# Nanobody variants against a phospholipid transport protein

The target was the phospholipid transport system transporter-binding protein from Alteromonadaceae.

Target sequence: MSERTLITLSGALDRQSLTKDWWSQLSSSDKQSYRQAGACTFDFAKVERVDSAGLAWTINAIRDGRAQGIKITLCNLPEKMLKLAKISEIDALLPVQNATPSQ

Starting nanobody, numbered sequentially along the chain: EVQLVESGGGLVQPGRSLTLSCAASGFTLSNSIMGWYRQAPGKQRELVALILGGKTNYADSVKGRFTISRDNAKNSIYLQMNSLRPEDTALYYCAKDGDDDYGGIDVNQTYWGQGTQVTVSS

Backbone model:
Amino acid sequence: MSERTLITLSGALDRQSLTKDWWSQLSSSDKQSYRQAGACTFDFAKVERVDSAGLAWTINAIRDGRAQGIKITLCNLPEKMLKLAKISEIDALLPVQNATPSQ
Amino acid sequence: EVQLVESGGGLVQPGRSLTLSCAASGFTLSNSIMGWYRQAPGKQRELVALILGGKTNYADSVKGRFTISRDNAKNSIYLQMNSLRPEDTALYYCAKDGDDDYGGIDVNQTYWGQGTQVTVSS
Repeated sequence: MSERTLITLSGALDRQSLTKDWWSQLSSSDKQSYRQAGACTFDFAKVERVDSAGLAWTINAIRDGRAQGIKITLCNLPEKMLKLAKISEIDALLPVQNATPSQ
Repeated sequence: EVQLVESGGGLVQPGRSLTLSCAASGFTLSNSIMGWYRQAPGKQRELVALILGGKTNYADSVKGRFTISRDNAKNSIYLQMNSLRPEDTALYYCAKDGDDDYGGIDVNQTYWGQGTQVTVSS
């Protein structure tokens, strides 16, 4: 049941792979589900590559989710993405969750 | 093979300056996120400074006192440490992120040097 609000990201989050914003590519069914939940978590555990476009895409998703009443949190954020955010001075804008509770 | 070799540590009095160097080999610096970290005894390793291209980032505790720089011709990064305080005492590590934008290396991988000791004591 709670797994429906977990969004697993994988592969490359880079300029070549990211052509549409997160919210824009969702089905109507998924949009409704996320609005009703009011929250979701982006899980980056399977992400293999990231660049500044991947960071921008994630920031846009957080902004778009907030506009819909959806609180987005991020788990397993890649170290490179956090470093990119720090260099761009926007790391405080990332709603990072600590490591997934094992208990 | 990625190798990072730090140097320039030592014992200095409070208020003095040191420059740390990190000689890199096995990759080209210009496309990598490079950084300095430090670990005091009994504490977790913490970020000191990052550099990518012309952009830098500093921990709040060192802003205005420390400067990271890069020399691509020498494939090296530096940490200029001014106005040193006893709380800056730590083992300082040079670090590289795990990929070069489009390599096949895990984005969570970090390459570390062996560290150079900085001791600030009167």

Every structure and binding outcome described here came from computation, with nothing measured experimentally.

## Round 1

Together, D99E and T110R in the nanobody's CDR3 loop were predicted to weaken binding sharply. D99 had formed a salt bridge with target K80, and T110 a hydrogen bond with target E79. The new charges looked complementary, but the variant could not be placed reliably, perhaps because the longer side chains did not fit. The starting nanobody remained the working design.

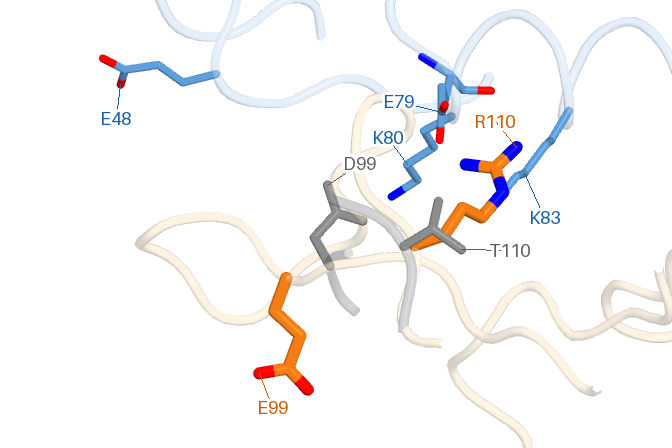
T110R and D99E overlaid on the earlier pose near target E48, E79, K80 and K83, with old side chains gray, new ones orange and target residues blue. Dashes in these pictures mark polar contacts in a single prediction; the text follows the consensus of the predictions, so the two can differ.

## Round 2

With N57D in CDR2 and T110Y in CDR3, the nanobody was far less likely to bind, by the model. N57 had rested against target K86 and I87 and hydrogen-bonded to the K86 backbone. Aspartate lacks asparagine's donor group, while tyrosine might have crowded target E79. No dependable pose emerged to test either idea, and both substitutions were dropped.

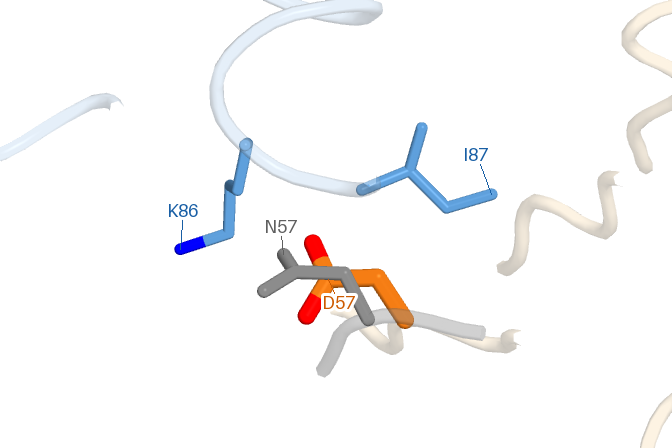
N57D beside target K86 and I87.

## Round 3

Pairing N57V with G103L in CDR3 was predicted to diminish binding greatly. Valine's side chain cannot hydrogen-bond to the backbone of target K86. G103 had made no consistent contact, but glycine's flexibility may have mattered to the loop. The binding mode became uncertain, and the working design stood.

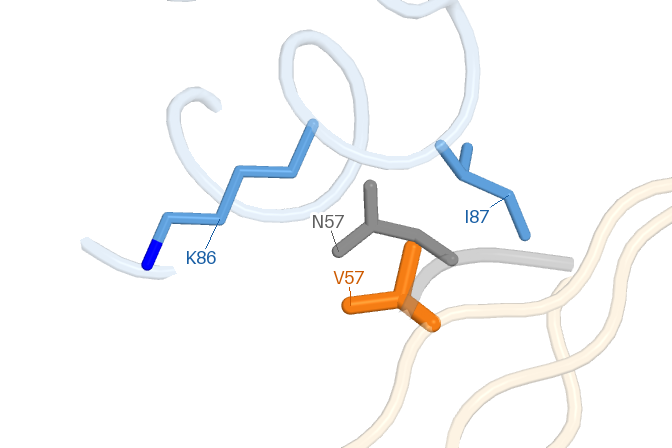
N57V next to target K86 and I87.

## Round 4

I33Q alone, in CDR1, was expected to make a much weaker binder. I33 had packed against target K83, L84 and I87, a helical patch whose leucine, isoleucine and lysine stem offer a nonpolar surface. A polar amide probably suited that surface poorly. The variant had no convincing pose and was discarded.

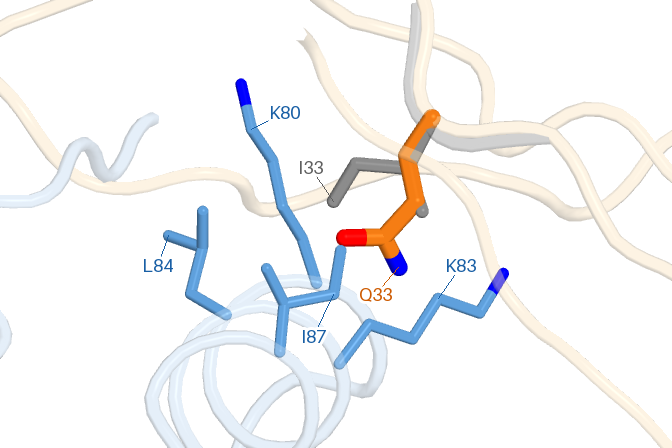
I33Q superimposed on the earlier pose, with target K80, K83, L84 and I87.

## Round 5

The CDR3 substitutions D97Y and G103E were predicted to weaken binding severely. D97 had only grazed target K80 and K83, yet tyrosine removed a negative charge near these lysines, and glutamate replaced a flexible glycine. Either might explain why the model could not settle on a complex. Neither was kept.

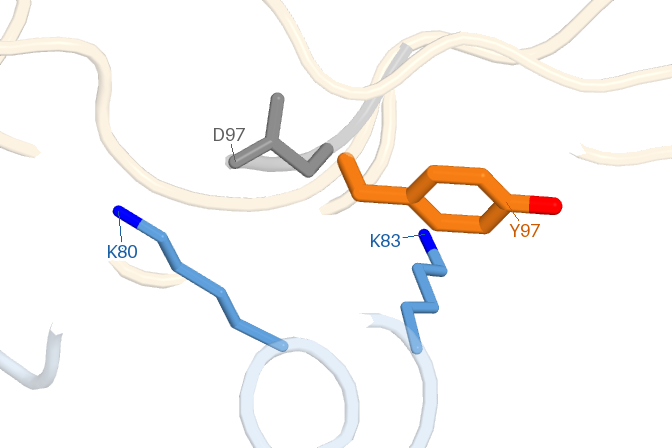
D97Y laid onto the earlier pose near target K80 and K83.

## Round 6

N108D in CDR3 left the nanobody less likely to bind, by the model. N108 had hydrogen-bonded to the backbone of target E79. Aspartate has almost the same shape, so the lost donor or repulsion from that glutamate was a plausible cause, although the variant's placement was uncertain. The working design retained asparagine.

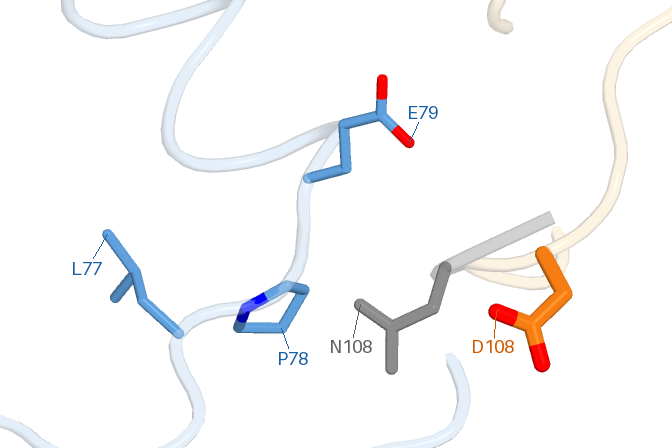
N108D alongside target L77, P78 and E79.

## Round 7

A much weaker binder was expected from L52K in CDR2 combined with I105E and T110I in CDR3. L52 had leaned on target I87, I105 had brushed target E48, and T110 had hydrogen-bonded to target E79. The substitutions thus charged a nonpolar contact, put an acid near an acid and removed a hydroxyl. With no trustworthy pose, their effects could not be separated, and all were dropped.

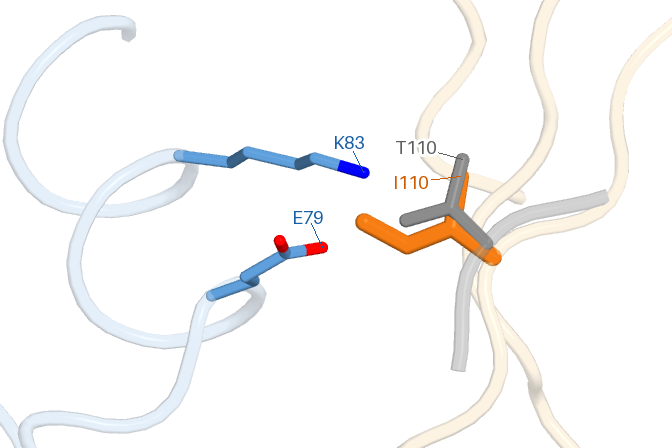
T110I on the earlier pose, beside target E79 and K83.

## Round 8

G103Y, V107Y and N108I were together predicted to diminish binding steeply. V107 had nestled among target E48, R49, V50 and P78, its backbone hydrogen-bonded to that of target K80. Tyrosine may have been too large there, though the lost glycine and amide were also suspects. No reliable complex resulted, and the working design was unchanged.

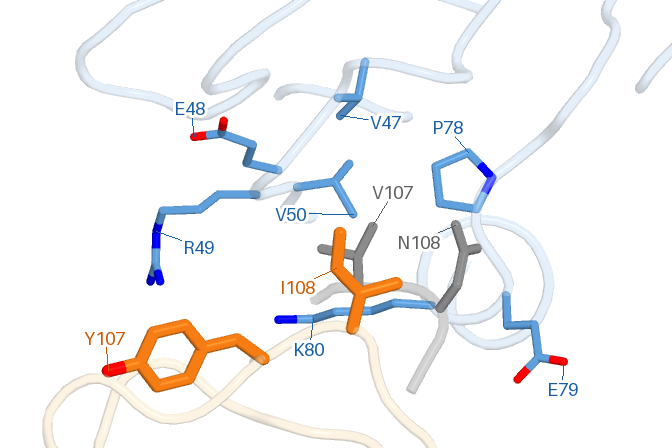
V107Y and N108I overlaid on the earlier pose among target V47 to V50 and P78 to K80.

## Round 9

By the model, D97F, D99E and T110A made binding far less likely. They removed an acid near target K80 and K83, lengthened the salt-bridge partner of K80 and deleted the hydroxyl facing target E79. Disruption of this polar cluster was a reasonable inference, but the variant's pose was too uncertain to confirm it. The set was rejected.

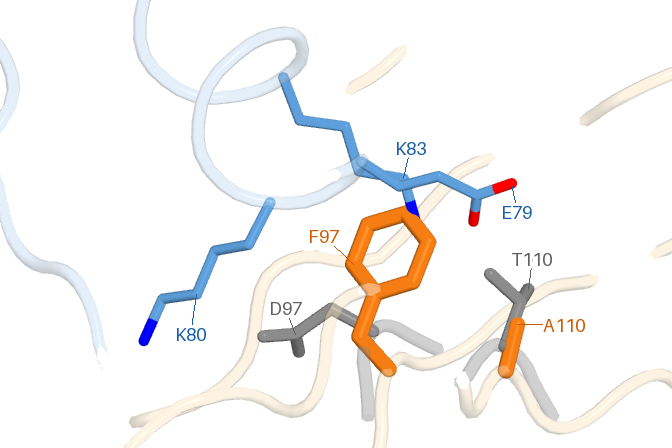
D97F and T110A mapped onto the earlier pose, with target E79, K80 and K83.

## Round 10

I33L, L52F and G104T, one in each CDR, were predicted to strengthen binding. L33 kept only target K83 from the patch I33 had covered, while F52 reached target L84 as well as I87. T104 packed against target R49, where glycine had lacked a steady partner.

The pose also shifted. Nanobody framework residue Y37 gained a hydrogen bond to target K83, and nanobody D97 formed a salt bridge with that lysine and packed against target K80. In exchange, nanobody L47 and L50 left target K86, and L50 also left target I87. Better engagement of K80 and K83 may have outweighed those losses, but no single substitution could be credited. This variant became the working design.

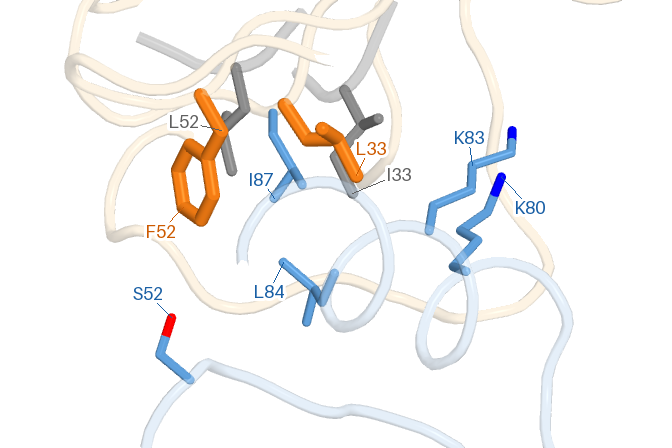
I33L and L52F with target S52, K80, K83, L84 and I87.

## Round 11

Adding D106Q and V107Q in CDR3 was predicted to weaken binding greatly. In the shifted pose, V107 had packed against target E48, V50 and P78 and paired its backbone with that of E48, whereas D106 had only skimmed the target. Glutamine may have been too polar for valine's niche, though it was not tested alone. The variant lacked a credible pose and was set aside.

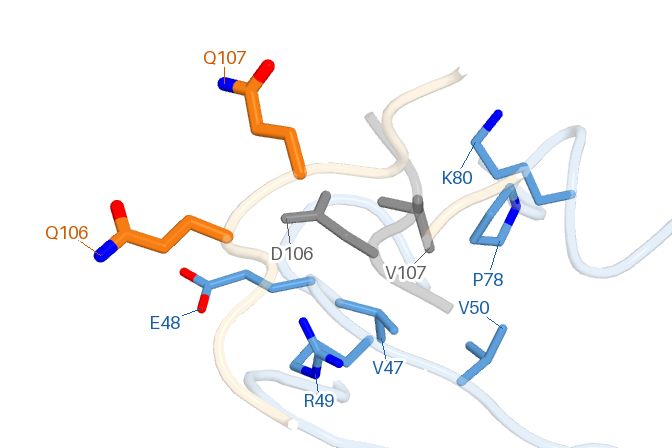
V107Q and D106Q placed on the earlier pose near target V47 to V50, P78 and K80.

## Round 12

On its own, D106H was expected to give a weaker binder. Aspartate had lain at the edge of target E48, R49 and K80. Histidine packed against R49, while nanobody D99 lost a salt bridge it had been making with that arginine. Removing a negative charge near basic residues may have cost more than the packing returned, and D106 stayed.

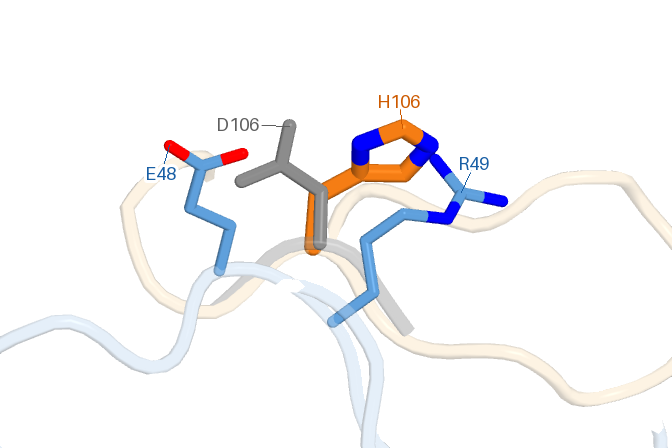
D106H beside target E48 and R49.

## Round 13

G98A in CDR3 was predicted to boost binding substantially. Like glycine, alanine scarcely reached target K80, so direct contact did not explain the result. Elsewhere, nanobody D106 and Q109 gained backbone hydrogen bonds to K80, suggesting that alanine's more restricted backbone steadied a favorable loop shape. The bridge from nanobody D99 to target R49 disappeared here too, so it was evidently dispensable. A98 joined the working design.

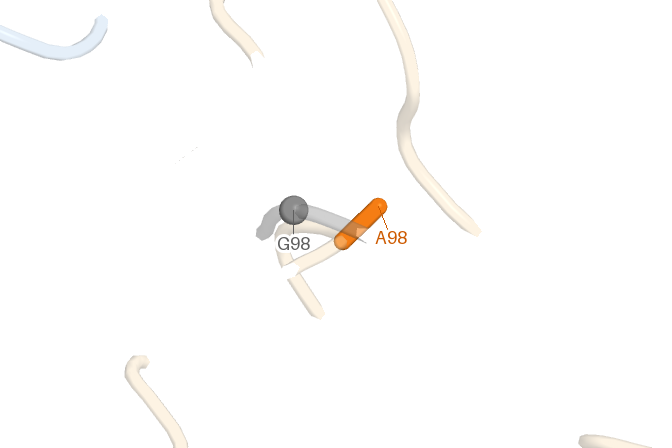
G98A, with no target residue near enough to be drawn.

## Round 14

The combination of N57Y, N108D and T110I was much less likely to bind, by the model. It removed the amide bonded to the backbone of target K86 and the T110 hydroxyl, which by now bonded to target K80. N108 had only marginal contact with K80 at this stage. The lost hydrogen bonds were plausible causes, but no firm pose was obtained. None of the substitutions was carried forward.

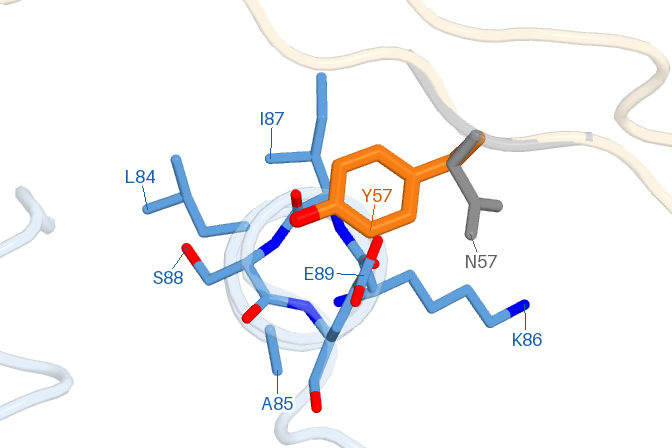
N57Y superimposed on the earlier pose along target L84 to E89.

## Round 15

N57R alone was predicted to diminish binding. Arginine preserved the hydrogen bond to the backbone of target K86 and the packing against K86 and I87, and even added a salt bridge with target D91. The contacts therefore did not explain the outcome, though immobilizing a long, flexible side chain may have carried a cost. N57 was retained.

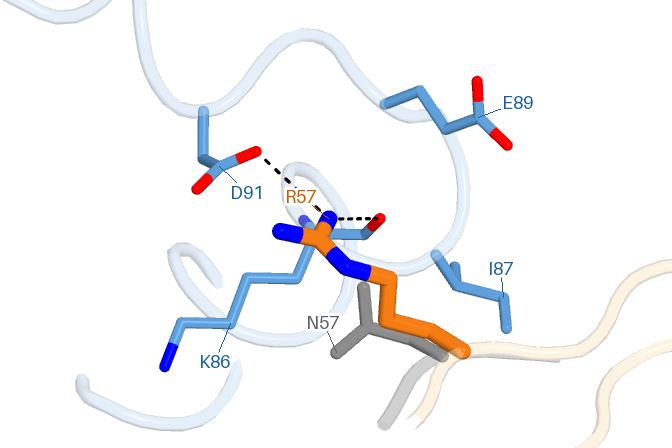
N57R with target K86, I87, E89 and D91.

## Round 16

D97Q, G103Y and T104I were expected to yield a far weaker binder. D97 had formed salt bridges with target K80 and K83, which neutral glutamine cannot reproduce. G103 had lightly touched target V50 and D51, and T104 had packed against target R49 and V50, so added bulk could also have interfered. The model found no reliable arrangement, and the working design stood.

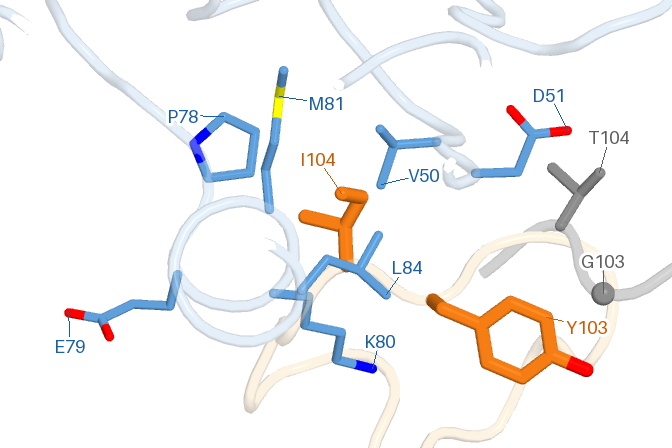
G103Y and T104I laid over the earlier pose near target V50, D51, P78 to M81 and L84.

## Round 17

K55R in CDR2, with V107L and Q109V in CDR3, was predicted to leave binding essentially unchanged. R55 still packed against target I87, and V109 kept the backbone hydrogen bond to target K80. L107 preserved valine's contacts and extended to target V47 and K80. Meanwhile, nanobody Y102 gained contact with target Q16, and nanobody I105 lost contact with target L84. Gains and losses may have balanced, and the substitutions were not adopted.

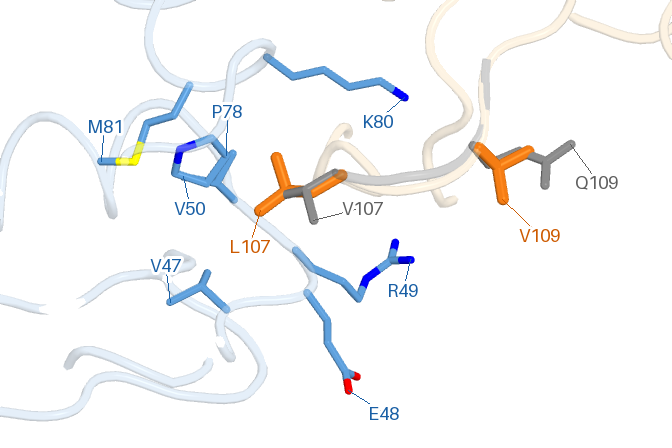
V107L and Q109V among target V47 to V50, P78, K80 and M81.

## Round 18

I51H in CDR2, together with Q109V, was predicted to strengthen binding. H51, like isoleucine, hardly touched target I87, and V109 maintained the backbone hydrogen bond to target K80. Nanobody L50, however, regained its packing against target I87. A subtle adjustment of CDR2 may have helped, but neither substitution was tested alone. Both entered the working design.

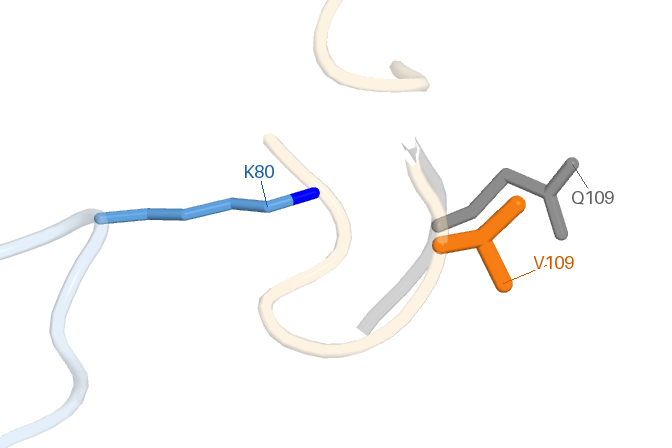
Q109V next to target K80.

## The final design

The best design overall came from round 18. It carried I33L, I51H, L52F, G98A, G104T and Q109V, and was expected to be a much stronger binder than the starting nanobody.

Final sequence: EVQLVESGGGLVQPGRSLTLSCAASGFTLSNSLMGWYRQAPGKQRELVALHFGGKTNYADSVKGRFTISRDNAKNSIYLQMNSLRPEDTALYYCAKDADDDYGTIDVNVTYWGQGTQVTVSS

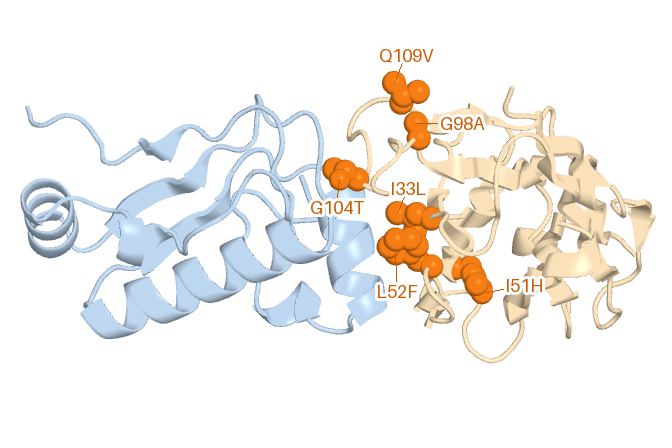
The whole final complex, with the target pale blue, the nanobody pale orange and side chains that differ from the start as orange spheres.

## What this target wants from a binder

The predictions favored nonpolar packing against the target's helical K83, L84 and I87, supplied by nanobody L33, L50 and F52. Beside that patch, they preferred asparagine at nanobody position 57, hydrogen-bonded to the backbone of target K86. They also favored polar partners for target K80 and K83: an acid at nanobody position 97 bridging both, and hydroxyls from nanobody Y37 to K83 and T110 to K80.

In CDR3, the favored design had alanine at 98, threonine at 104 and aliphatic side chains at 105 and 107. Its backbone mattered too, with nanobody I105 and V107 pairing with target V50 and E48, and nanobody D106 and V109 bonding to target K80.

Single substitutions in the nanobody argued against glutamine at 33, arginine at 57, histidine at 106 and, in the starting pose, aspartate at 108. Combined substitutions cautioned, less directly, against removing the acid at 97 or the hydroxyl at 110, replacing glycine at 103, or putting tyrosine or glutamine at 107. Extra contacts did not guarantee better predicted binding, and the largest predicted gain came from a methyl group that hardly met the target.